User: A leucine sits between a methionine and another leucine on a helix near the end of the target, a DUF6438 domain-containing protein from Ancylomarina. What does a 72-residue minibinder need to bind this protein?

Target: MKAIGILVAILLISCSAYQKAEYSQQSNLITLIKSRCRGKCPVYELNINTEGEALYHGISNVTHKGLFKFKLSKVELDKLQELFIELKFQEIKLQQKTKYRDVPYTTLKYKGKSHYYRSSWNSSPFKGIVEKLDELIQENVSTSNKKKHHKLTSMLLNE

Starting binder: SLIEKILKILKKFPDEIVEIINFVSEDIADRLSPEDFEILKEYLKEHSGDGDDEQVYKKLIESLREAFAEKQ

Modelled complex:
Amino acid sequence: MKAIGILVAILLISCSAYQKAEYSQQSNLITLIKSRCRGKCPVYELNINTEGEALYHGISNVTHKGLFKFKLSKVELDKLQELFIELKFQEIKLQQKTKYRDVPYTTLKYKGKSHYYRSSWNSSPFKGIVEKLDELIQENVSTSNKKKHHKLTSMLLNE
Amino acid sequence: SLIEKILKILKKFPDEIVEIINFVSEDIADRLSPEDFEILKEYLKEHSGDGDDEQVYKKLIESLREAFAEKQ
């Protein structure tokens, strides 16, 4: 028996949760970029605006590839900003070094100030912030809508 | 054909374009020919808006390109 479910109803359920996470680039607050390398390093970009709207772009060697929207609560965003404030992020001055094209780099931006450094810098003053951002990605970027996945599989692959 | 089904679904559910393209990139990119990728890319370019929508569409195209390159 072929269960041709009501496609609109299932998509609408998933869509309503997804659509509430709109993103506006004009008020960008935080950017995290992990650059390409010669090997298999994670490549992704996360942007968070002043409203807590987040846009994650998983590009390569990441658990979830694609474009994902989510939203931080005001409390979550405030706690995240506190990490930048406690670090005195705007006042940090990094020594600029010659860029090697074969190694991964991290860009971290907050309120217009950017820091660019090698991802392998284990004693980076930014380590705690990057770990928190990675945690937020893991917690909020889930493609596990099993009904939606099954629906798209059925519609496109006739399964 | 598979590309025709993808385009039909994109046209029918325009509010779901991000989720549909994520699914294509993650789950069915290995079943698409280079010609299919070009058709899908041109569709996304033609249906991109301006401002924030344009940026979202550019990232969707990049995701498709990366998924196709990984299958080479």

Model: Every structure and outcome here is a computational prediction, not an assay result. Each variant is compared with the reference, the best design so far.

User: What about the binder mutations K5R in helix 1, D52G in a loop, and K59A and E62S in helix 4?

Model: The starting binder has no reliable pose, so its contacts are unknown. This variant is less likely to bind, by the model, and also lacks one.

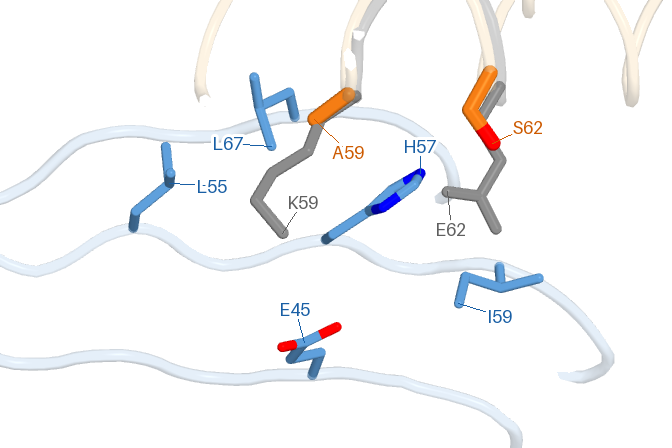
K59A and E62S near target Glu45, Leu55 and His57, with old side chains gray, new ones orange and target residues blue. The close-ups each come from a single predicted structure, whose polar contacts are dashed; the discussion ignores those that don't recur across predictions.

User: E19K and N22D in helix 2, with E62Q and E66D in helix 4?

Model: The model rates binding less likely. Without a settled pose, contacts cannot say why.

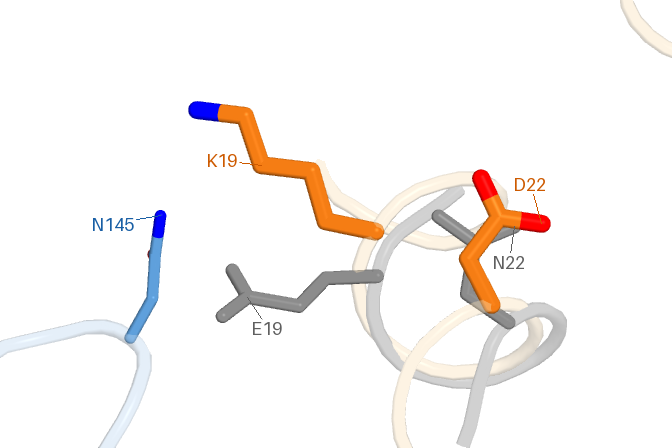
Overlay of N22D and E19K near target Asn145.

User: N22D, E26W, L60W and E62L?

Model: Binding is again predicted to be less likely. Adding bulky hydrophobic groups to helices 2 and 4 yields no clear placement.

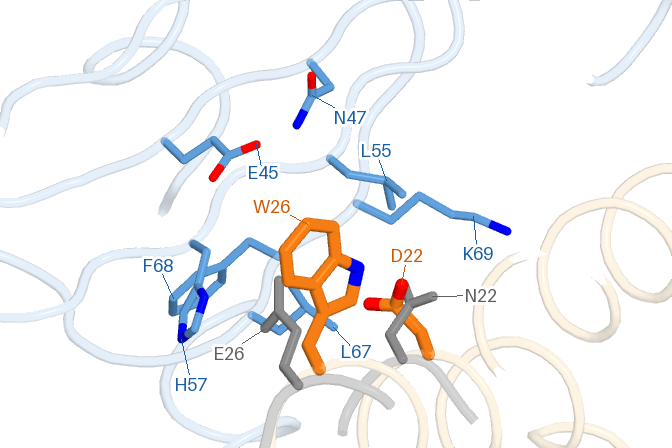
Overlay of N22D and E26W with target Leu55, His57 and Leu67.

User: E19D, N22D and D52S?

Model: This too is less likely to bind, by the model, with the pose unresolved.

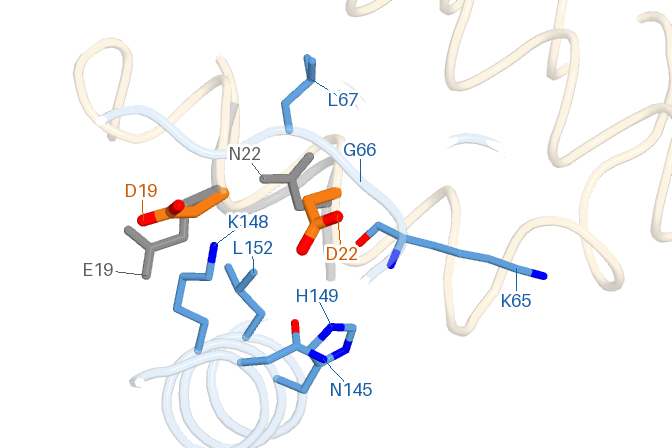
N22D and E19D near target Lys65, Lys148 and His149.

User: E19D and R31Q in helix 2, plus E62D?

Model: The predicted chance of binding is about the same. The starting binder remains the reference.

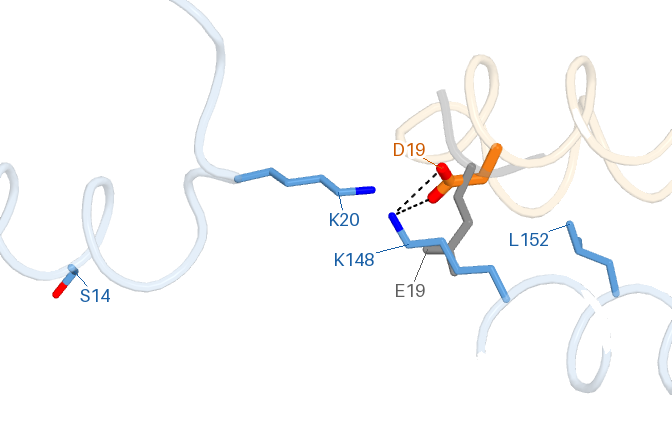
E19D near target Lys20, Lys148 and Leu152.

User: V18L and F23V in helix 2, H47A in helix 3 and S63H in helix 4?

Model: This variant is more likely to bind, by the model, and becomes the reference. A credible pose appears. Binder Val23 rests against target His149, Leu152 and Thr153, while Leu18 meets target Lys69. Binder His63 hydrogen-bonds to target His57 and lies against Gly66 and Leu67. Ala47 makes no lasting contact. The smaller valine may let the helices approach while histidine anchors the strands, but no mutation is isolated.

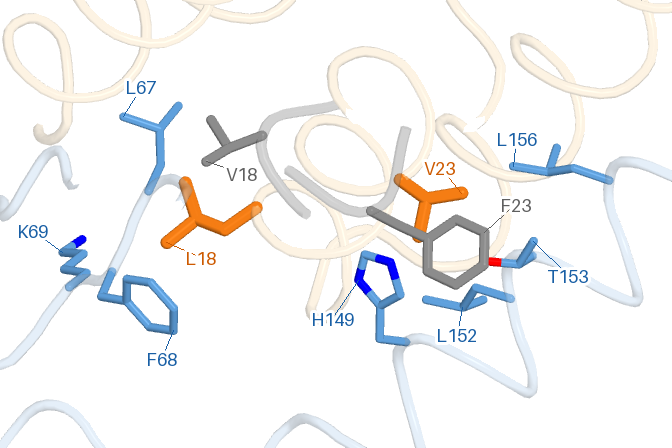
F23V and V18L with target Lys69, His149, Leu152 and Thr153.

User: V23K, D52N, Q55R and E70M?

Model: Besides Val23's contacts, binder Gln55 grazes target Asn28, Asn47 and Leu55; Asp52 and Glu70 have no steady partners. The model finds binding less likely. Lys23 hydrogen-bonds to target Thr153 and reaches Leu156 but leaves Leu152, and Arg55 leans on target Leu55. Despite gains elsewhere, binder Asp27 loses its hydrogen bonds and Arg31 leaves target Leu157. The long lysine may disturb helix 2's fit.

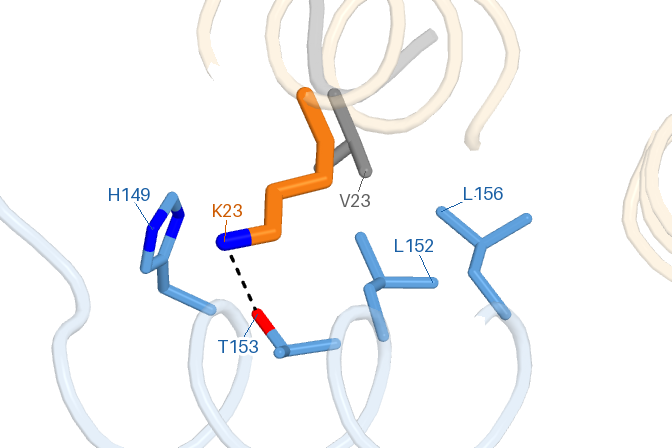
V23K with target His149, Leu152, Thr153 and Leu156.

User: I6V, F13L, E26T and H63F?

Model: Binder Ile6 contacts target Leu156, the loop's Phe13 brushes Met155, Glu26 skims Lys65 and His149, and His63 bonds to His57. Binding becomes far less likely, by the model, and the pose dissolves. Phenylalanine cannot make histidine's hydrogen bond, which may contribute.

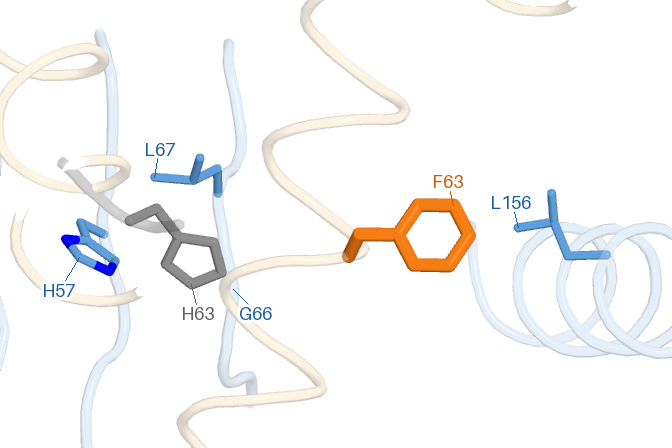
Overlay of H63F with target His57, Gly66 and Leu67.

User: E16A, V23G and R31Y?

Model: Binder Glu16, in a loop, forms a salt bridge with target Lys148, Val23 sits against that same helix, and Arg31 contacts Leu157. The prediction is far less likely binding, with no dependable pose. Alanine removes the charge, and glycine probably leaves a gap and loosens helix 2.

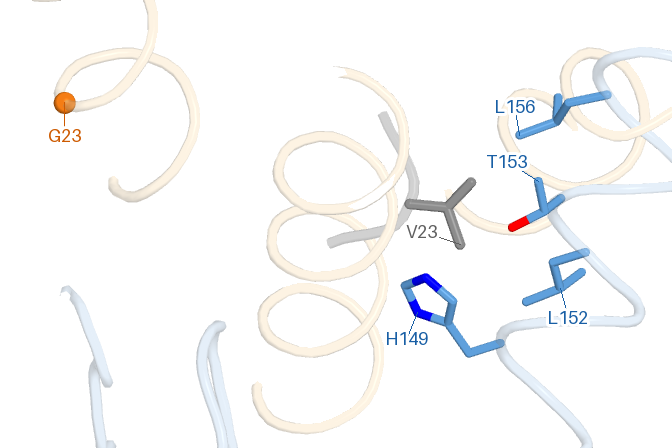
Overlay of V23G with target His149, Leu152 and Thr153.

User: E26R, K59Q and E70K?

Model: Binder Lys59 pairs with target Glu45 and lies along Leu55; Glu26 is marginal and Glu70 unengaged. By the model, this is far less likely to bind, and its placement is uncertain. Glutamine cannot keep the salt bridge, and Arg26 may repel target Lys65.

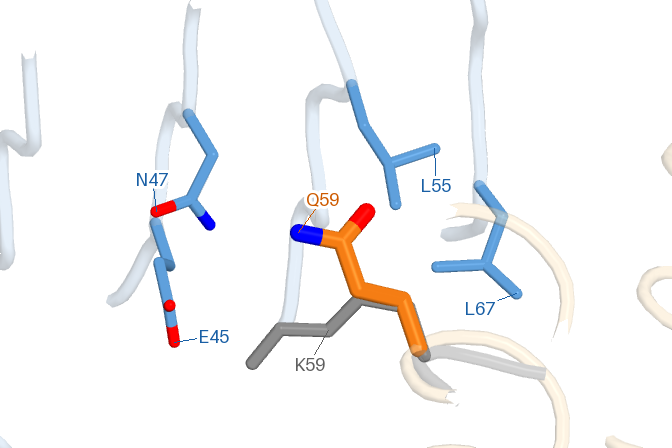
Overlay of K59Q with target Glu45 and Leu55.

User: L18S, I28L, V56A and K59E?

Model: Binder Leu18 and Val56 contact target Lys69, Ile28 covers Leu156 and Leu157, and Lys59 pairs with Glu45. Modelled binding is far less likely, with no firm pose. Glu59 would face a like charge, while serine and alanine offer less packing surface.

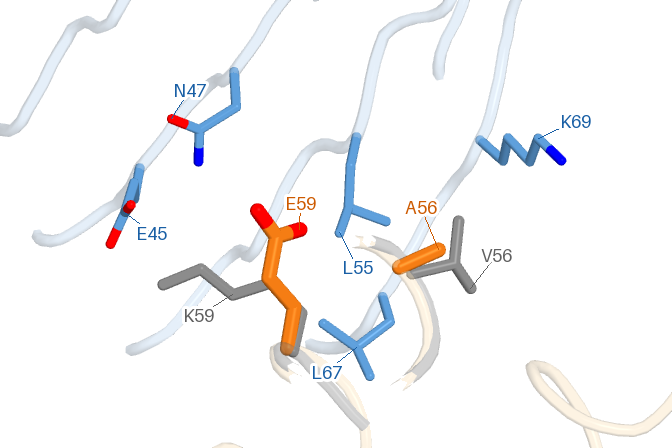
Overlay of K59E and V56A with target Glu45, Leu55 and Lys69.

User: I9T, E16M, V23R and D27G?

Model: All four old residues face the target helix: Ile9 at Met155 and Leu156, Glu16 at Lys148, Val23 around Leu152, and Asp27 hydrogen-bonding to His149 and Thr153. The model makes binding far less likely and finds no trustworthy pose. Hydrophobic and polar contacts probably suffer together.

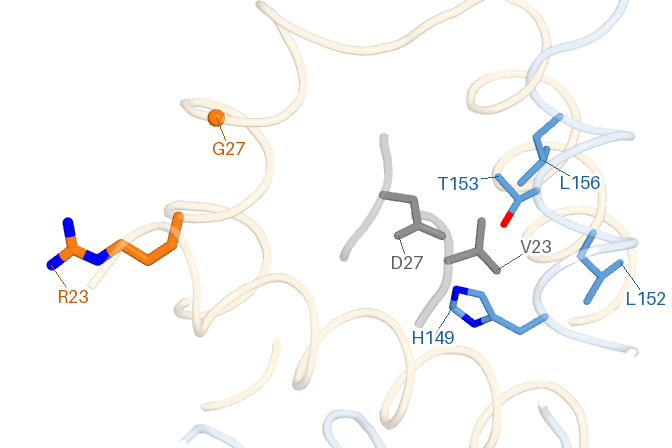
Overlay of V23R and D27G with target His149, Leu152 and Thr153.

User: K5R, I6M, F13Y and H63I?

Model: Binder Lys5 and Ile6 contact target Leu156, and Lys5 hydrogen-bonds to Asn158's backbone. Phe13 grazes Met155, and His63 bonds to His57. This is far less likely to bind, by the model, and the pose is lost. Isoleucine, like phenylalanine, cannot supply that bond to His57, though both variants also alter positions 6 and 13.

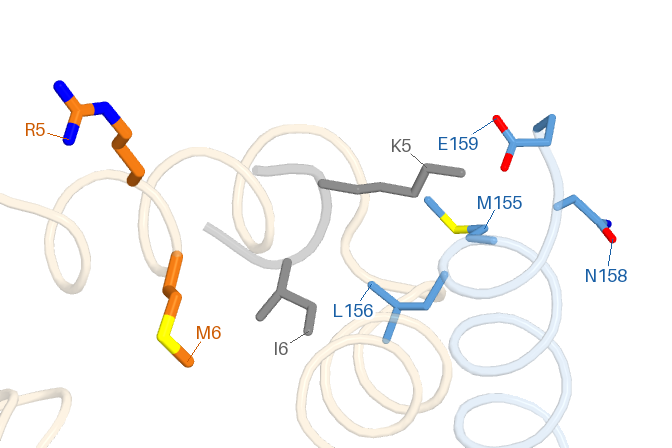
Overlay of K5R and I6M with target Met155, Leu156 and Asn158.

User: I9A, I20N and E54I?

Model: Binder Ile9 covers target Met155 and Leu156, Ile20 meets Leu152, and Glu54 hydrogen-bonds to Ser24. Binding is computed to be far less likely, with no clear pose. Shrinking one isoleucine and making the other polar plausibly strips the hydrophobic face, and Ile54 cannot keep glutamate's bond.

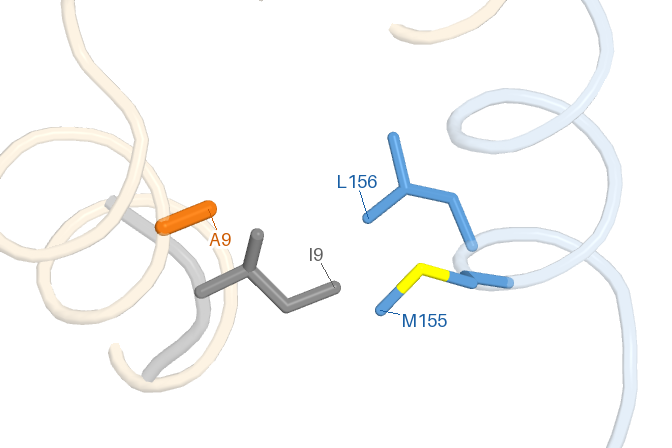
Overlay of I9A with target Met155 and Leu156.

User: K5R, E62S and E66L?

Model: Binder Lys5 engages target Leu156 and Asn158, Glu62 has no steady partner, and Glu66 brushes His57 and Ile59. The model judges this more likely to bind, making it the reference. Arg5 lies against Leu156 and Asn158 without the hydrogen bond, Ser62 stays unengaged, and Leu66 grazes target Arg36 and Ile59. Binder His63 trades target Leu67 for Lys65. These contacts do not explain the gain, but K5R's earlier setbacks may reflect its accompanying mutations.

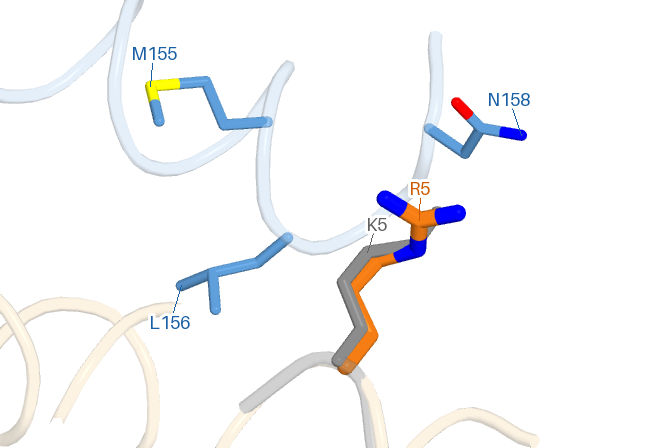
Overlay of K5R with target Met155, Leu156 and Asn158.

User: F13M, I28L, K45E and D50Q?

Model: Binder Phe13 now rests on target Met155 and Ile28 on Leu156 and Leu157; Lys45 in helix 3 and Asp50 in a loop have no steady partners. Binding is more likely, by the model, and these mutations are kept. Met13 reaches Leu152 as well as Met155, Leu28 preserves the old contacts, and Glu45 and Gln50 remain unengaged. Binder Glu26 gains target Lys65, and His63 regains Leu67. Flexible methionine may fit the patch better, though its share is unknown.

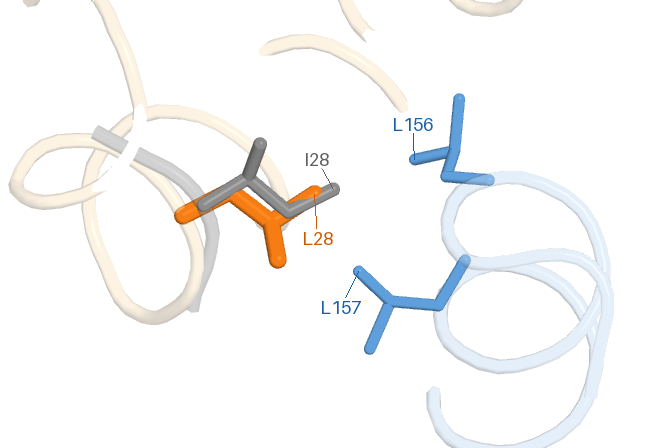
I28L with target Leu156 and Leu157.

User: Which design is best, and what does this target want?

Model: That last variant is best, far more likely to bind than the start, by the model, and with a confident interface. It carries K5R, F13M, V18L, F23V, I28L, K45E, H47A, D50Q, E62S, S63H and E66L.

Final binder: SLIERILKILKKMPDEILEIINVVSEDLADRLSPEDFEILKEYLEEASGQGDDEQVYKKLISHLRLAFAEKQ

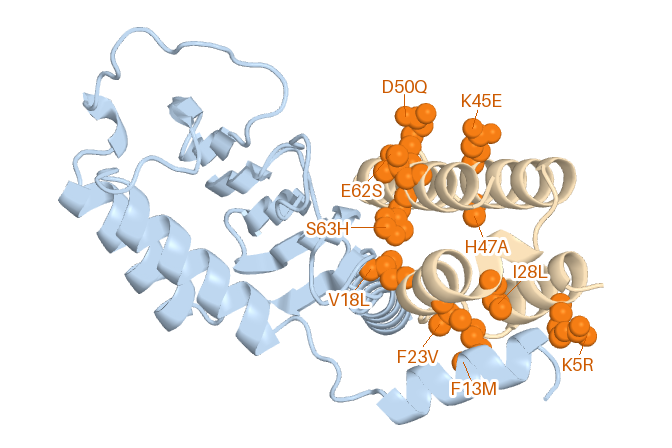
The final complex, with the target pale blue, the binder pale orange and mutated side chains as orange spheres.

The predictions favor covering target Leu152, Met155, Leu156 and Leu157 with hydrophobic side chains at binder positions 6, 9, 13, 20 and 28, and a compact valine at 23. Around that patch, binder Arg5 bonds to Leu156's backbone, Glu19 and Asp27 bond to His149, and Asp15, Glu16 and Glu26 pair with target Lys20, Lys148 and Lys65.

On the strands, they favor binder Leu18 and Leu60 against target Leu67, Asn22 bonding to its backbone, a positive Lys59 opposite Glu45, and His63 bonding to His57.

With the caveat that every mutation is tested in a group, they disfavor glycine or long basic residues at binder position 23, small or polar replacements at 9, 18 and 20, losing the charge at 16, 27 or 59, and purely hydrophobic residues at 63.